# A nanobody interface with Vibrio CutA

The target was the divalent-cation tolerance protein CutA from Vibrio.

Target sequence: MTETPFCMVLTTINSQEGCQAIVSRLLSAQLVACIQTLPINSHYRWEGEICTDQEILLLMKTQSRHYQAVELAIREVHSYEIPQIIQIPVMDGFQAYLHWIETVTLHPEERG

Starting nanobody, numbered sequentially along the chain: QVQLVESGGGLVQAGGSLRLSCAASGFTFRILSMRWYRQAPGKEREWVAAIVASDGFTLYADSVKGRFTISRDNAKNTVYLQMNSLKPEDTAVYYCNVNTEQDDWRNRGYWGQGTQVTVSA

Structure prediction before any mutation:
Amino acid sequence: MTETPFCMVLTTINSQEGCQAIVSRLLSAQLVACIQTLPINSHYRWEGEICTDQEILLLMKTQSRHYQAVELAIREVHSYEIPQIIQIPVMDGFQAYLHWIETVTLHPEERG
Amino acid sequence: QVQLVESGGGLVQAGGSLRLSCAASGFTFRILSMRWYRQAPGKEREWVAAIVASDGFTLYADSVKGRFTISRDNAKNTVYLQMNSLKPEDTAVYYCNVNTEQDDWRNRGYWGQGTQVTVSA
């Protein structure tokens, strides 16, 4: 898979309070430019059973260099033992939008 | 090596209070959060509360919000769960859990052995 400068990060959670904690912490830390949320139904296998849950999907847009910091920030507040946190590379997009992502998220010097 | 020692469980009447403690030691990776989970007989383990190590931010499950308070004594590296207005539905084994920055699929965080809380009607 080709490395790209921009990515989406996906996570899911089953409470509005947990969702809000993730949203506020990531935006306040300037680790992501945008977070979109969707109510979803999840279907999965767990301990030999097929389970269904209502969850909230969080779609985050940021620079690829921030992924590890985003993952750690989500793990700080996420209630699940094994949360879904995955990165999806952005292959191309409207350049003004991609530039905006770059301008509103941390630069390498600011992250430390 | 890493040790999590829980205490404070017991039998209490409905409407009563208990304070759980979890003393943590031996960590070599940065702690992200300290948490409480519980598991009632025949049910899946569920999250109860968390406190974020970096800034002390707290989160609660809806079922315990307003009744339980998580706190941390940084000097003793101990996390507490103050449980007030207890209900029979709070009966469970309560587990302390510590999540660290370690990213190894074998490491599902660190867990205490659990302390039993029983709330009689």

Every structure and outcome here was computed, and none was measured.

## CDR1 and CDR2 against the target's helices

The first variant changed binder leucine 32 to isoleucine, aspartate 55 to leucine and aspartate 103 to histidine. Leu32 (CDR1) had rested on target Leu72, Arg75 and Glu76, Asp55 (CDR2) had formed a salt bridge with target Arg25, and Asp103 (CDR3) had sat near the like charge of target Glu71. Predicted affinity fell sharply, and the starting design remained the incumbent. No reliable pose emerged; losing the salt bridge was one plausible cause.

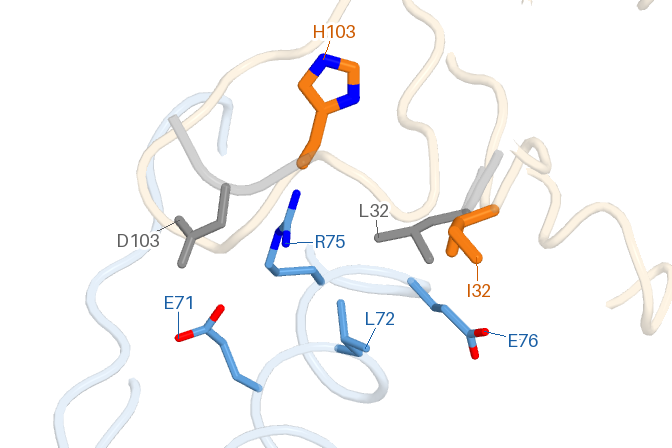
Leucine 32 to isoleucine and aspartate 103 to histidine, overlaid on the incumbent's pose, with old side chains gray, new ones orange and target Glu71, Leu72, Arg75 and Glu76 blue. The close-ups each come from a single predicted structure, whose polar contacts are dashed; some don't hold up in repeat predictions, and the text doesn't count them.

Variant 2 took leucine 32 to arginine, arginine 35 to tryptophan and phenylalanine 57 to glutamate. Alongside the Leu32 contacts, Arg35 (CDR1) had hydrogen-bonded to the backbone of target Arg75 and His78, and Phe57 (CDR2) had lain against target Ala21. This was a far poorer predicted binder, with no dependable placement. Putting charges at hydrophobic contacts and removing the backbone bonds could each have been costly.

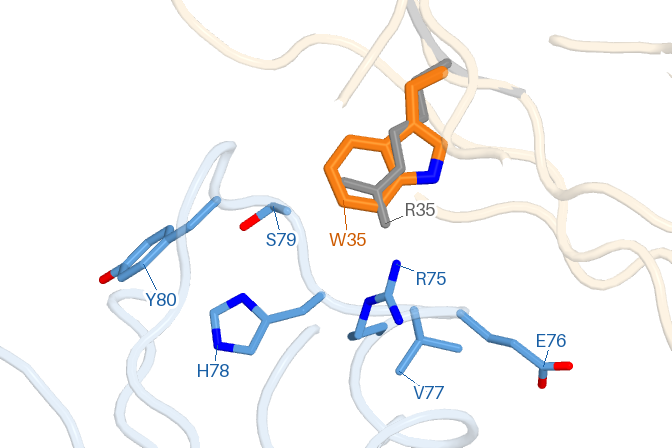
Arginine 35 to tryptophan, overlaid on the incumbent's pose beside target Arg75 to Tyr80.

Variant 3 altered only CDR2, with valine 52 to serine and serine 54 to asparagine. Val52 had leaned on target Glu76, while Ser54 had only grazed target Arg25 and Glu76. Predicted affinity dropped steeply, and the model could not settle on a complex. A small polar serine may have been a poor substitute for valine's nonpolar surface.

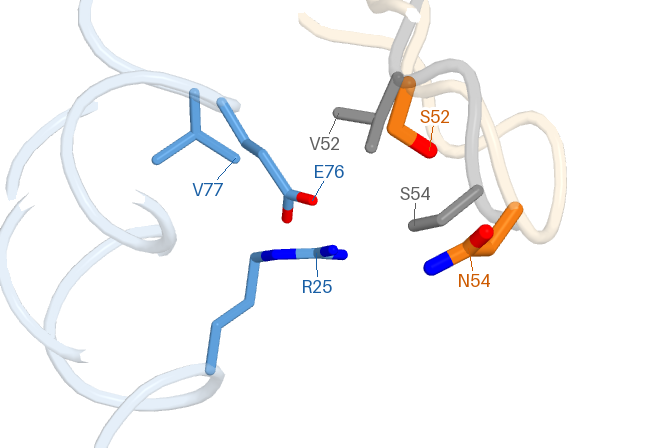
Valine 52 to serine and serine 54 to asparagine, overlaid on the incumbent's pose near target Arg25, Glu76 and Val77.

In variant 4, serine 54 to isoleucine accompanied aspartate 103 to serine, replacing a marginal contact and the charge near target Glu71. The result was a much poorer predicted binder whose position was uncertain. The old contacts did not explain this, although a branched residue at 54 might have crowded CDR2.

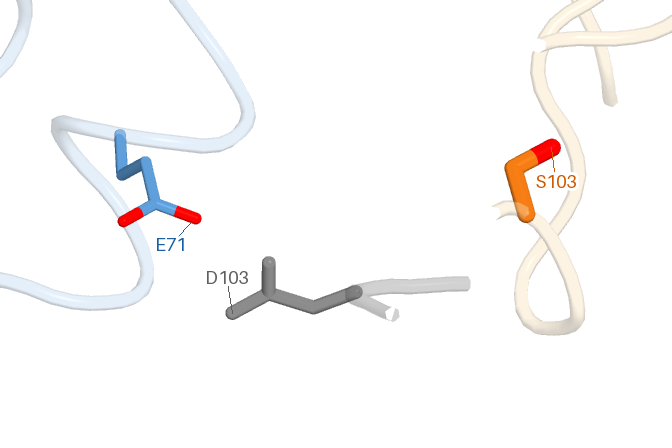
Aspartate 103 to serine, overlaid on the incumbent's pose next to target Glu71.

## Position 35 and the target backbone

Variant 5 combined arginine 35 to lysine with aspartate 55 to tyrosine, replacing the partners of the target's Arg75 and His78 backbone and of its Arg25 side chain. Predicted affinity fell a long way, and no credible pose remained. Lysine kept the charge but lacked arginine's broad hydrogen-bonding head, while tyrosine could not form a salt bridge. Either loss might have sufficed.

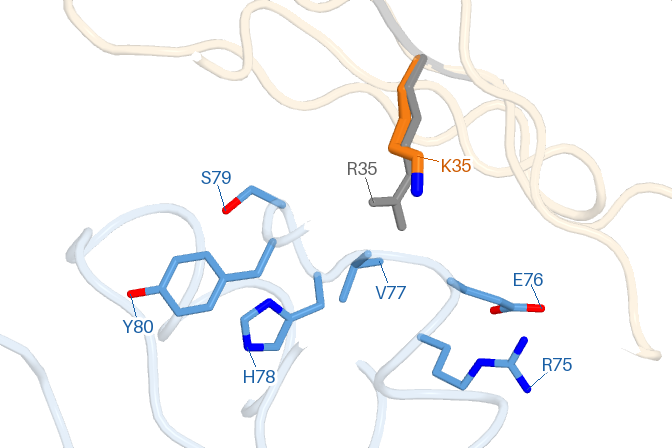
Arginine 35 to lysine, overlaid on the incumbent's pose along target Arg75 to Tyr80.

Leucine 32 to methionine, arginine 35 to leucine and aspartate 103 to phenylalanine made up variant 6. The old residues had respectively covered the target helix around Leu72, bonded to the target backbone and faced target Glu71. It proved a far poorer predicted binder and could not be placed reliably. Leucine's inability to donate side-chain hydrogen bonds at 35 was a likely contributor.

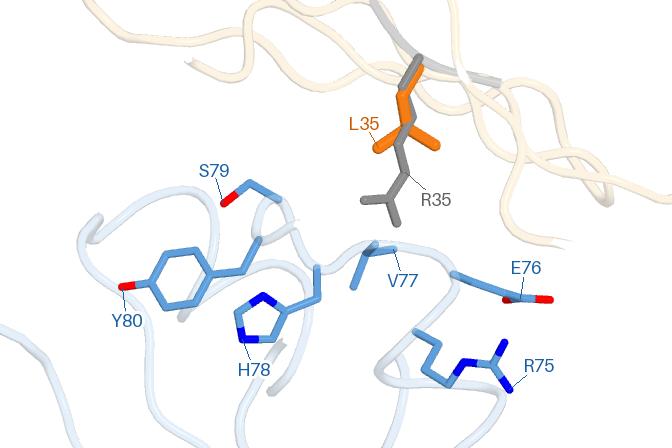
Arginine 35 to leucine, overlaid on the incumbent's pose by target Arg75 to Tyr80.

Variant 7 changed leucine 32 to phenylalanine, arginine 35 to glycine and asparagine 99 to lysine. All three had contacted target Arg75, with Asn99 (CDR3) doing so through a hydrogen bond. A large fall in predicted affinity followed, again without a trustworthy pose. Glycine removed the side chain that had reached the target backbone, and Lys99 may have been repelled by target Arg75.

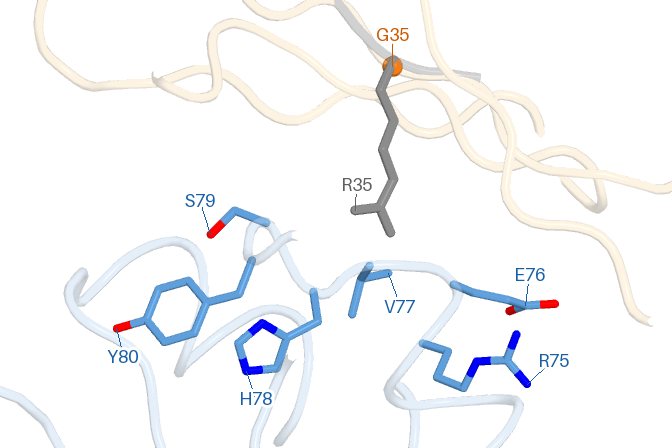
Arginine 35 to glycine, overlaid on the incumbent's pose opposite target Arg75 to Tyr80.

## CDR2 beside target Ala21 and Arg25

Variant 8 paired valine 52 to alanine with leucine 59 to tyrosine. Val52 had touched target Glu76, and Leu59 (CDR2) had nestled against target Ala21 and Val77. Predicted affinity was much lower, and the binding mode was unresolved. Alanine may have left a gap, or tyrosine may have been too large for this small hydrophobic patch.

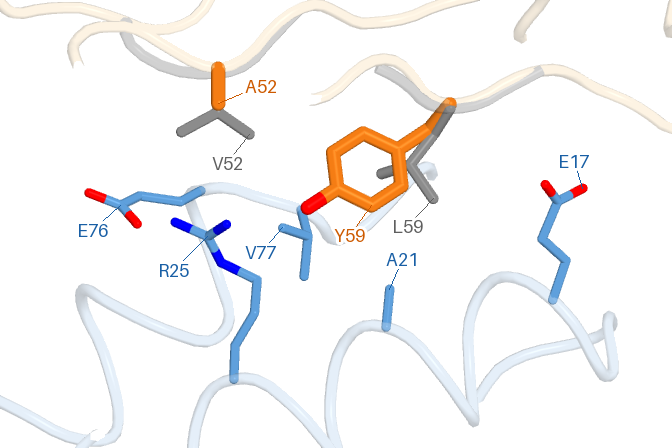
Valine 52 to alanine and leucine 59 to tyrosine, overlaid on the incumbent's pose with target Glu17, Ala21, Arg25, Glu76 and Val77.

Variant 9 carried serine 54 to tyrosine, aspartate 55 to asparagine and glutamate 101 to aspartate. Ser54 had been peripheral, Asp55 had paired with target Arg25, and Glu101 (CDR3) had just brushed target Leu72 and Arg75. It was a far poorer predicted binder with no convincing pose. Asparagine preserved the shape of Asp55 without its charge, suggesting that the charge mattered, though the bulky Tyr54 was also suspect.

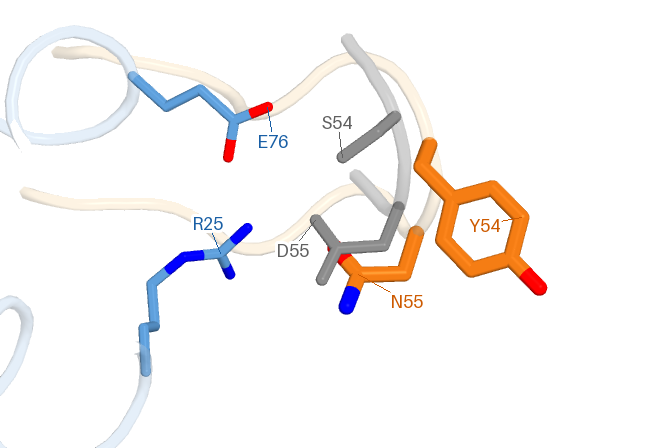
Serine 54 to tyrosine and aspartate 55 to asparagine, overlaid on the incumbent's pose near target Arg25 and Glu76.

## CDR1 and CDR3 around target Arg75

Variant 10 joined leucine 32 to isoleucine with asparagine 99 to leucine. Leu32 had rested on target Leu72, Arg75 and Glu76, and Asn99 had hydrogen-bonded to that same arginine. Predicted affinity rose, and both mutations passed into the new incumbent.

Ile32 kept the same partners, whereas Leu99 scarcely reached target Arg75. Elsewhere, binder Ser33 now pressed against target Glu76 and bonded to its backbone, and binder Val52 gained contact with target Arg25. The pair may have let neighbouring residues seat more closely, but neither mutation could be credited alone. The presence of Ile32 here suggested that variant 1 had suffered from its other changes.

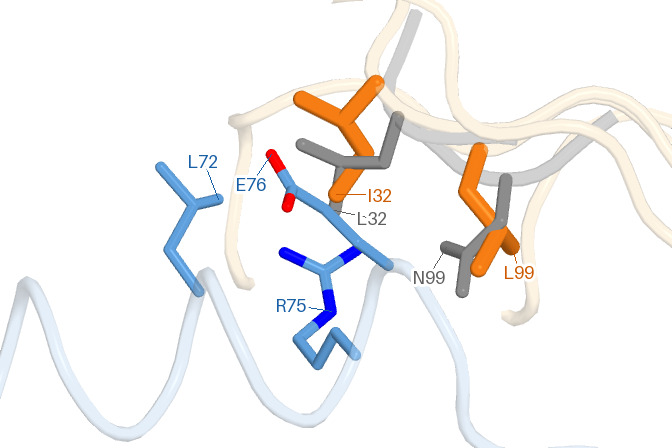
Leucine 32 to isoleucine and asparagine 99 to leucine, with target Leu72, Arg75 and Glu76.

Variant 11 introduced arginine 35 to valine, glutamate 101 to aspartate and aspartate 103 to lysine. In the incumbent, Arg35 had bonded to the backbone of target His78, Glu101 had skimmed target Leu72 and Arg75, and Asp103 had still faced target Glu71. Predicted affinity fell heavily, and the pose became unreliable. Any benefit of a positive charge at 103 may have been outweighed by the loss of Arg35.

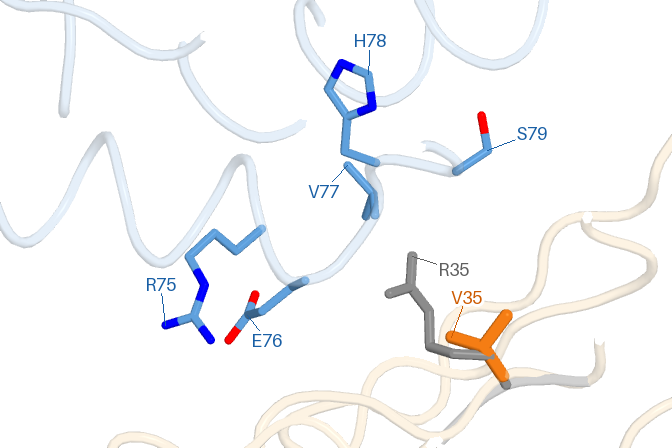
Arginine 35 to valine, overlaid on the incumbent's pose beside target Arg75 to Ser79.

Variant 12 comprised serine 33 to alanine, aspartate 103 to arginine and arginine 108 to asparagine. Ser33 (CDR1) had touched and hydrogen-bonded to target Glu76, Asp103 had lain near target Glu71, and Arg108 (CDR3) had rested on target Ile82. This was a better predicted binder, and it became the incumbent with all three mutations.

Ala33 gave up the hydrogen bond but stayed against target Glu76. Arg103 lay along target Gln68 and Glu71 and formed a salt bridge with the latter, while Asn108 made a backbone-mediated hydrogen bond with target Arg75. Turning repulsion into attraction was an appealing explanation, although the mutations were not separated and Lys103 had not rescued variant 11.

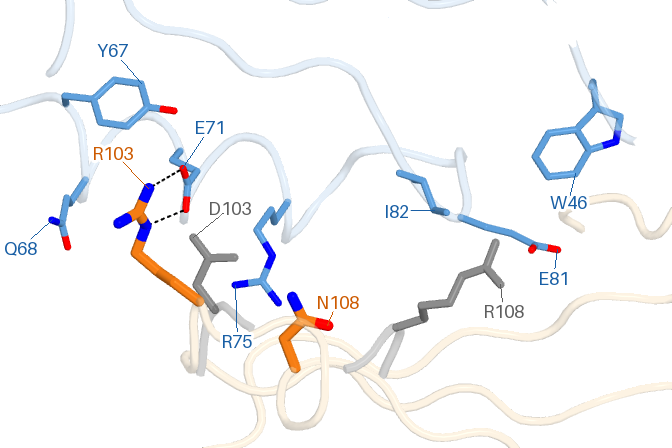
Aspartate 103 to arginine and arginine 108 to asparagine, among target residues including Gln68, Glu71, Arg75 and Ile82.

## Nonpolar patches and their polar neighbours

Variant 13 changed arginine 35 to threonine and phenylalanine 57 to tyrosine. Arg35 had by then bonded to the backbone of target His78 and Tyr80, and Phe57 had covered target Ala21, Arg25 and Val77. Predicted affinity fell greatly, with no well-defined complex. Threonine was probably too short to reach the target loop, which left the effect of tyrosine's added hydroxyl unknown.

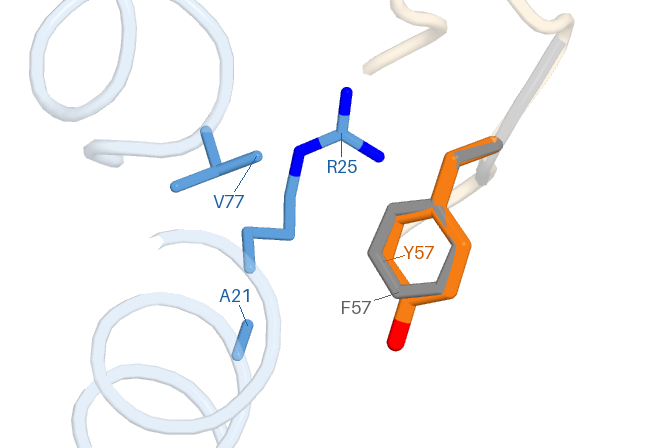
Phenylalanine 57 to tyrosine, overlaid on the incumbent's pose against target Ala21, Arg25 and Val77.

In variant 14, the mutations were isoleucine 32 to valine, leucine 59 to proline and leucine 99 to isoleucine. Ile32 had spanned target Leu72, Arg75 and Glu76, Leu59 had met target Ala21 and Val77, and Leu99 had grazed target Arg75. The variant was a much poorer predicted binder, although it retained a pose.

Val32 no longer reached target Arg75, Pro59 made no lasting contact, and binder Phe57 lost touch with target Arg25. New contacts from Ile99 to target Arg75 and from binder Glu101 to target Leu72 did not compensate. Thinner hydrophobic packing, perhaps with a backbone distorted by proline, was the likely cost.

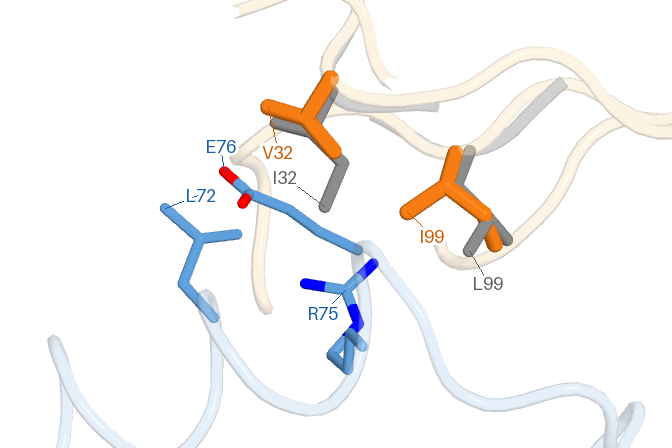
Isoleucine 32 to valine and leucine 99 to isoleucine, with target Leu72, Arg75 and Glu76.

Variant 15 brought together serine 54 to threonine, leucine 99 to glutamate and arginine 103 to leucine. Ser54 and Leu99 had made only glancing contacts, whereas Arg103 had engaged target Gln68 and Glu71. Predicted affinity declined steeply, and no secure pose was found. Leucine could not sustain the salt bridge, and a charge at 99 may have been unwelcome even near target Arg75.

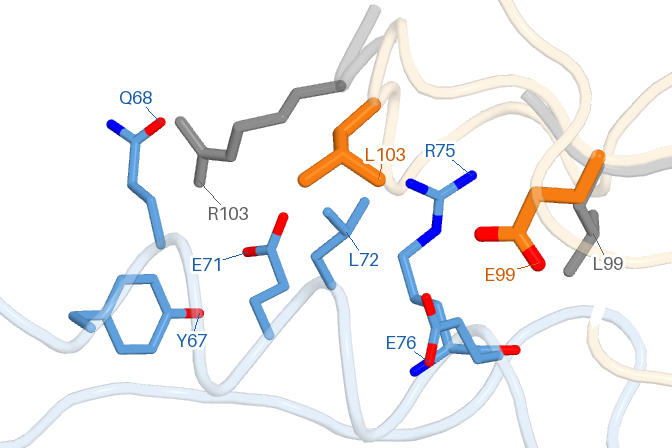
Leucine 99 to glutamate and arginine 103 to leucine, overlaid on the incumbent's pose near target Gln68, Glu71 and Arg75.

Variant 16 took arginine 30 to glutamate, leucine 59 to isoleucine and leucine 99 to histidine. Arg30 (CDR1) had lightly touched target Leu72, Leu59 had bridged target Ala21 and Val77, and Leu99 had brushed target Arg75. It was a poorer predicted binder than the incumbent.

Glu30 had no steady partner, and Ile59 kept target Val77 but lost target Ala21. His99 hydrogen-bonded to target Arg75, and binder Arg35 regained a bond to that residue's backbone. The added bonds apparently did not offset the lost packing or the charge reversal at 30.

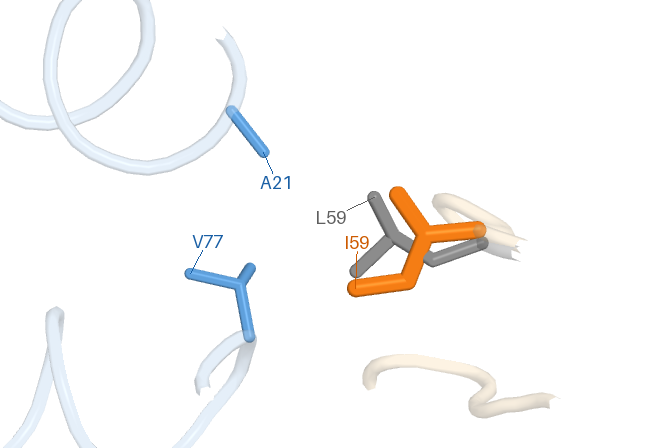
Leucine 59 to isoleucine, beside target Ala21 and Val77.

Variant 17 combined arginine 35 to glycine with asparagine 108 to tyrosine. Arg35 had held the backbone of target His78 and Tyr80, and Asn108 had hydrogen-bonded with target Arg75. Predicted affinity fell far below the incumbent's, and the complex could not be modelled with confidence. Removing Arg35 was again the likeliest cause, though tyrosine's bulk may have contributed.

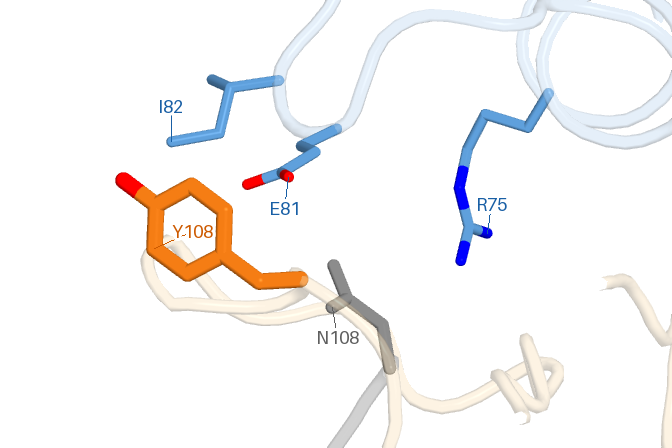
Asparagine 108 to tyrosine, overlaid on the incumbent's pose near target Arg75, Glu81 and Ile82.

## The interface as a whole

Variant 12 was the best design overall, a better predicted binder than the start with a confidently modelled interface. It carried Ile32, Ala33, Leu99, Arg103 and Asn108.

Final sequence: QVQLVESGGGLVQAGGSLRLSCAASGFTFRIIAMRWYRQAPGKEREWVAAIVASDGFTLYADSVKGRFTISRDNAKNTVYLQMNSLKPEDTAVYYCNVLTEQRDWRNNGYWGQGTQVTVSA

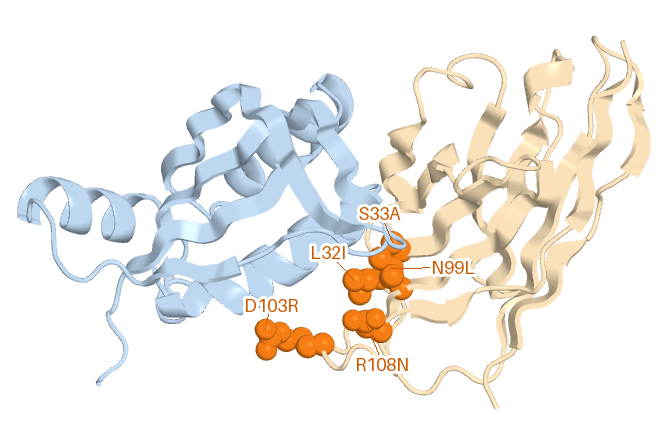
The final complex, with the target pale blue, the binder pale orange and side chains that differ from the start as orange spheres.

The predictions favored arginine at binder position 35, donating hydrogen bonds to the target loop's backbone. Every variant that replaced it lost its pose, although each carried other mutations. They also favored complementary charges on either side: Asp55 facing target Arg25, and Arg103 facing target Glu71.

Nonpolar side chains of suitable size were favored along the helices: Ile32 on target Leu72, Arg75 and Glu76, Val52 on target Arg25 and Glu76, and Phe57 and Leu59 over target Ala21 and Val77. Leucine suited position 99 despite making little contact, and binder Thr100, Gln102 and Asn108 held target Arg75 through hydrogen bonds involving backbone atoms.

The framework contacts were never varied. Binder Tyr37 and Trp47 met target Ser79, binder Tyr37, Arg45 and Trp111 surrounded target Glu81, and binder Lys65 paired with target Glu17, which also lay near the like charge of binder Asp62.

With the caution that no mutation was tested alone, the predictions favored keeping Arg35, Asp55 and the small Ser54. They argued against shrinking Val52 or Ile32, reshaping Leu59, placing charges at 32, 57 or 99, and trading hydrophobic packing for extra hydrogen bonds.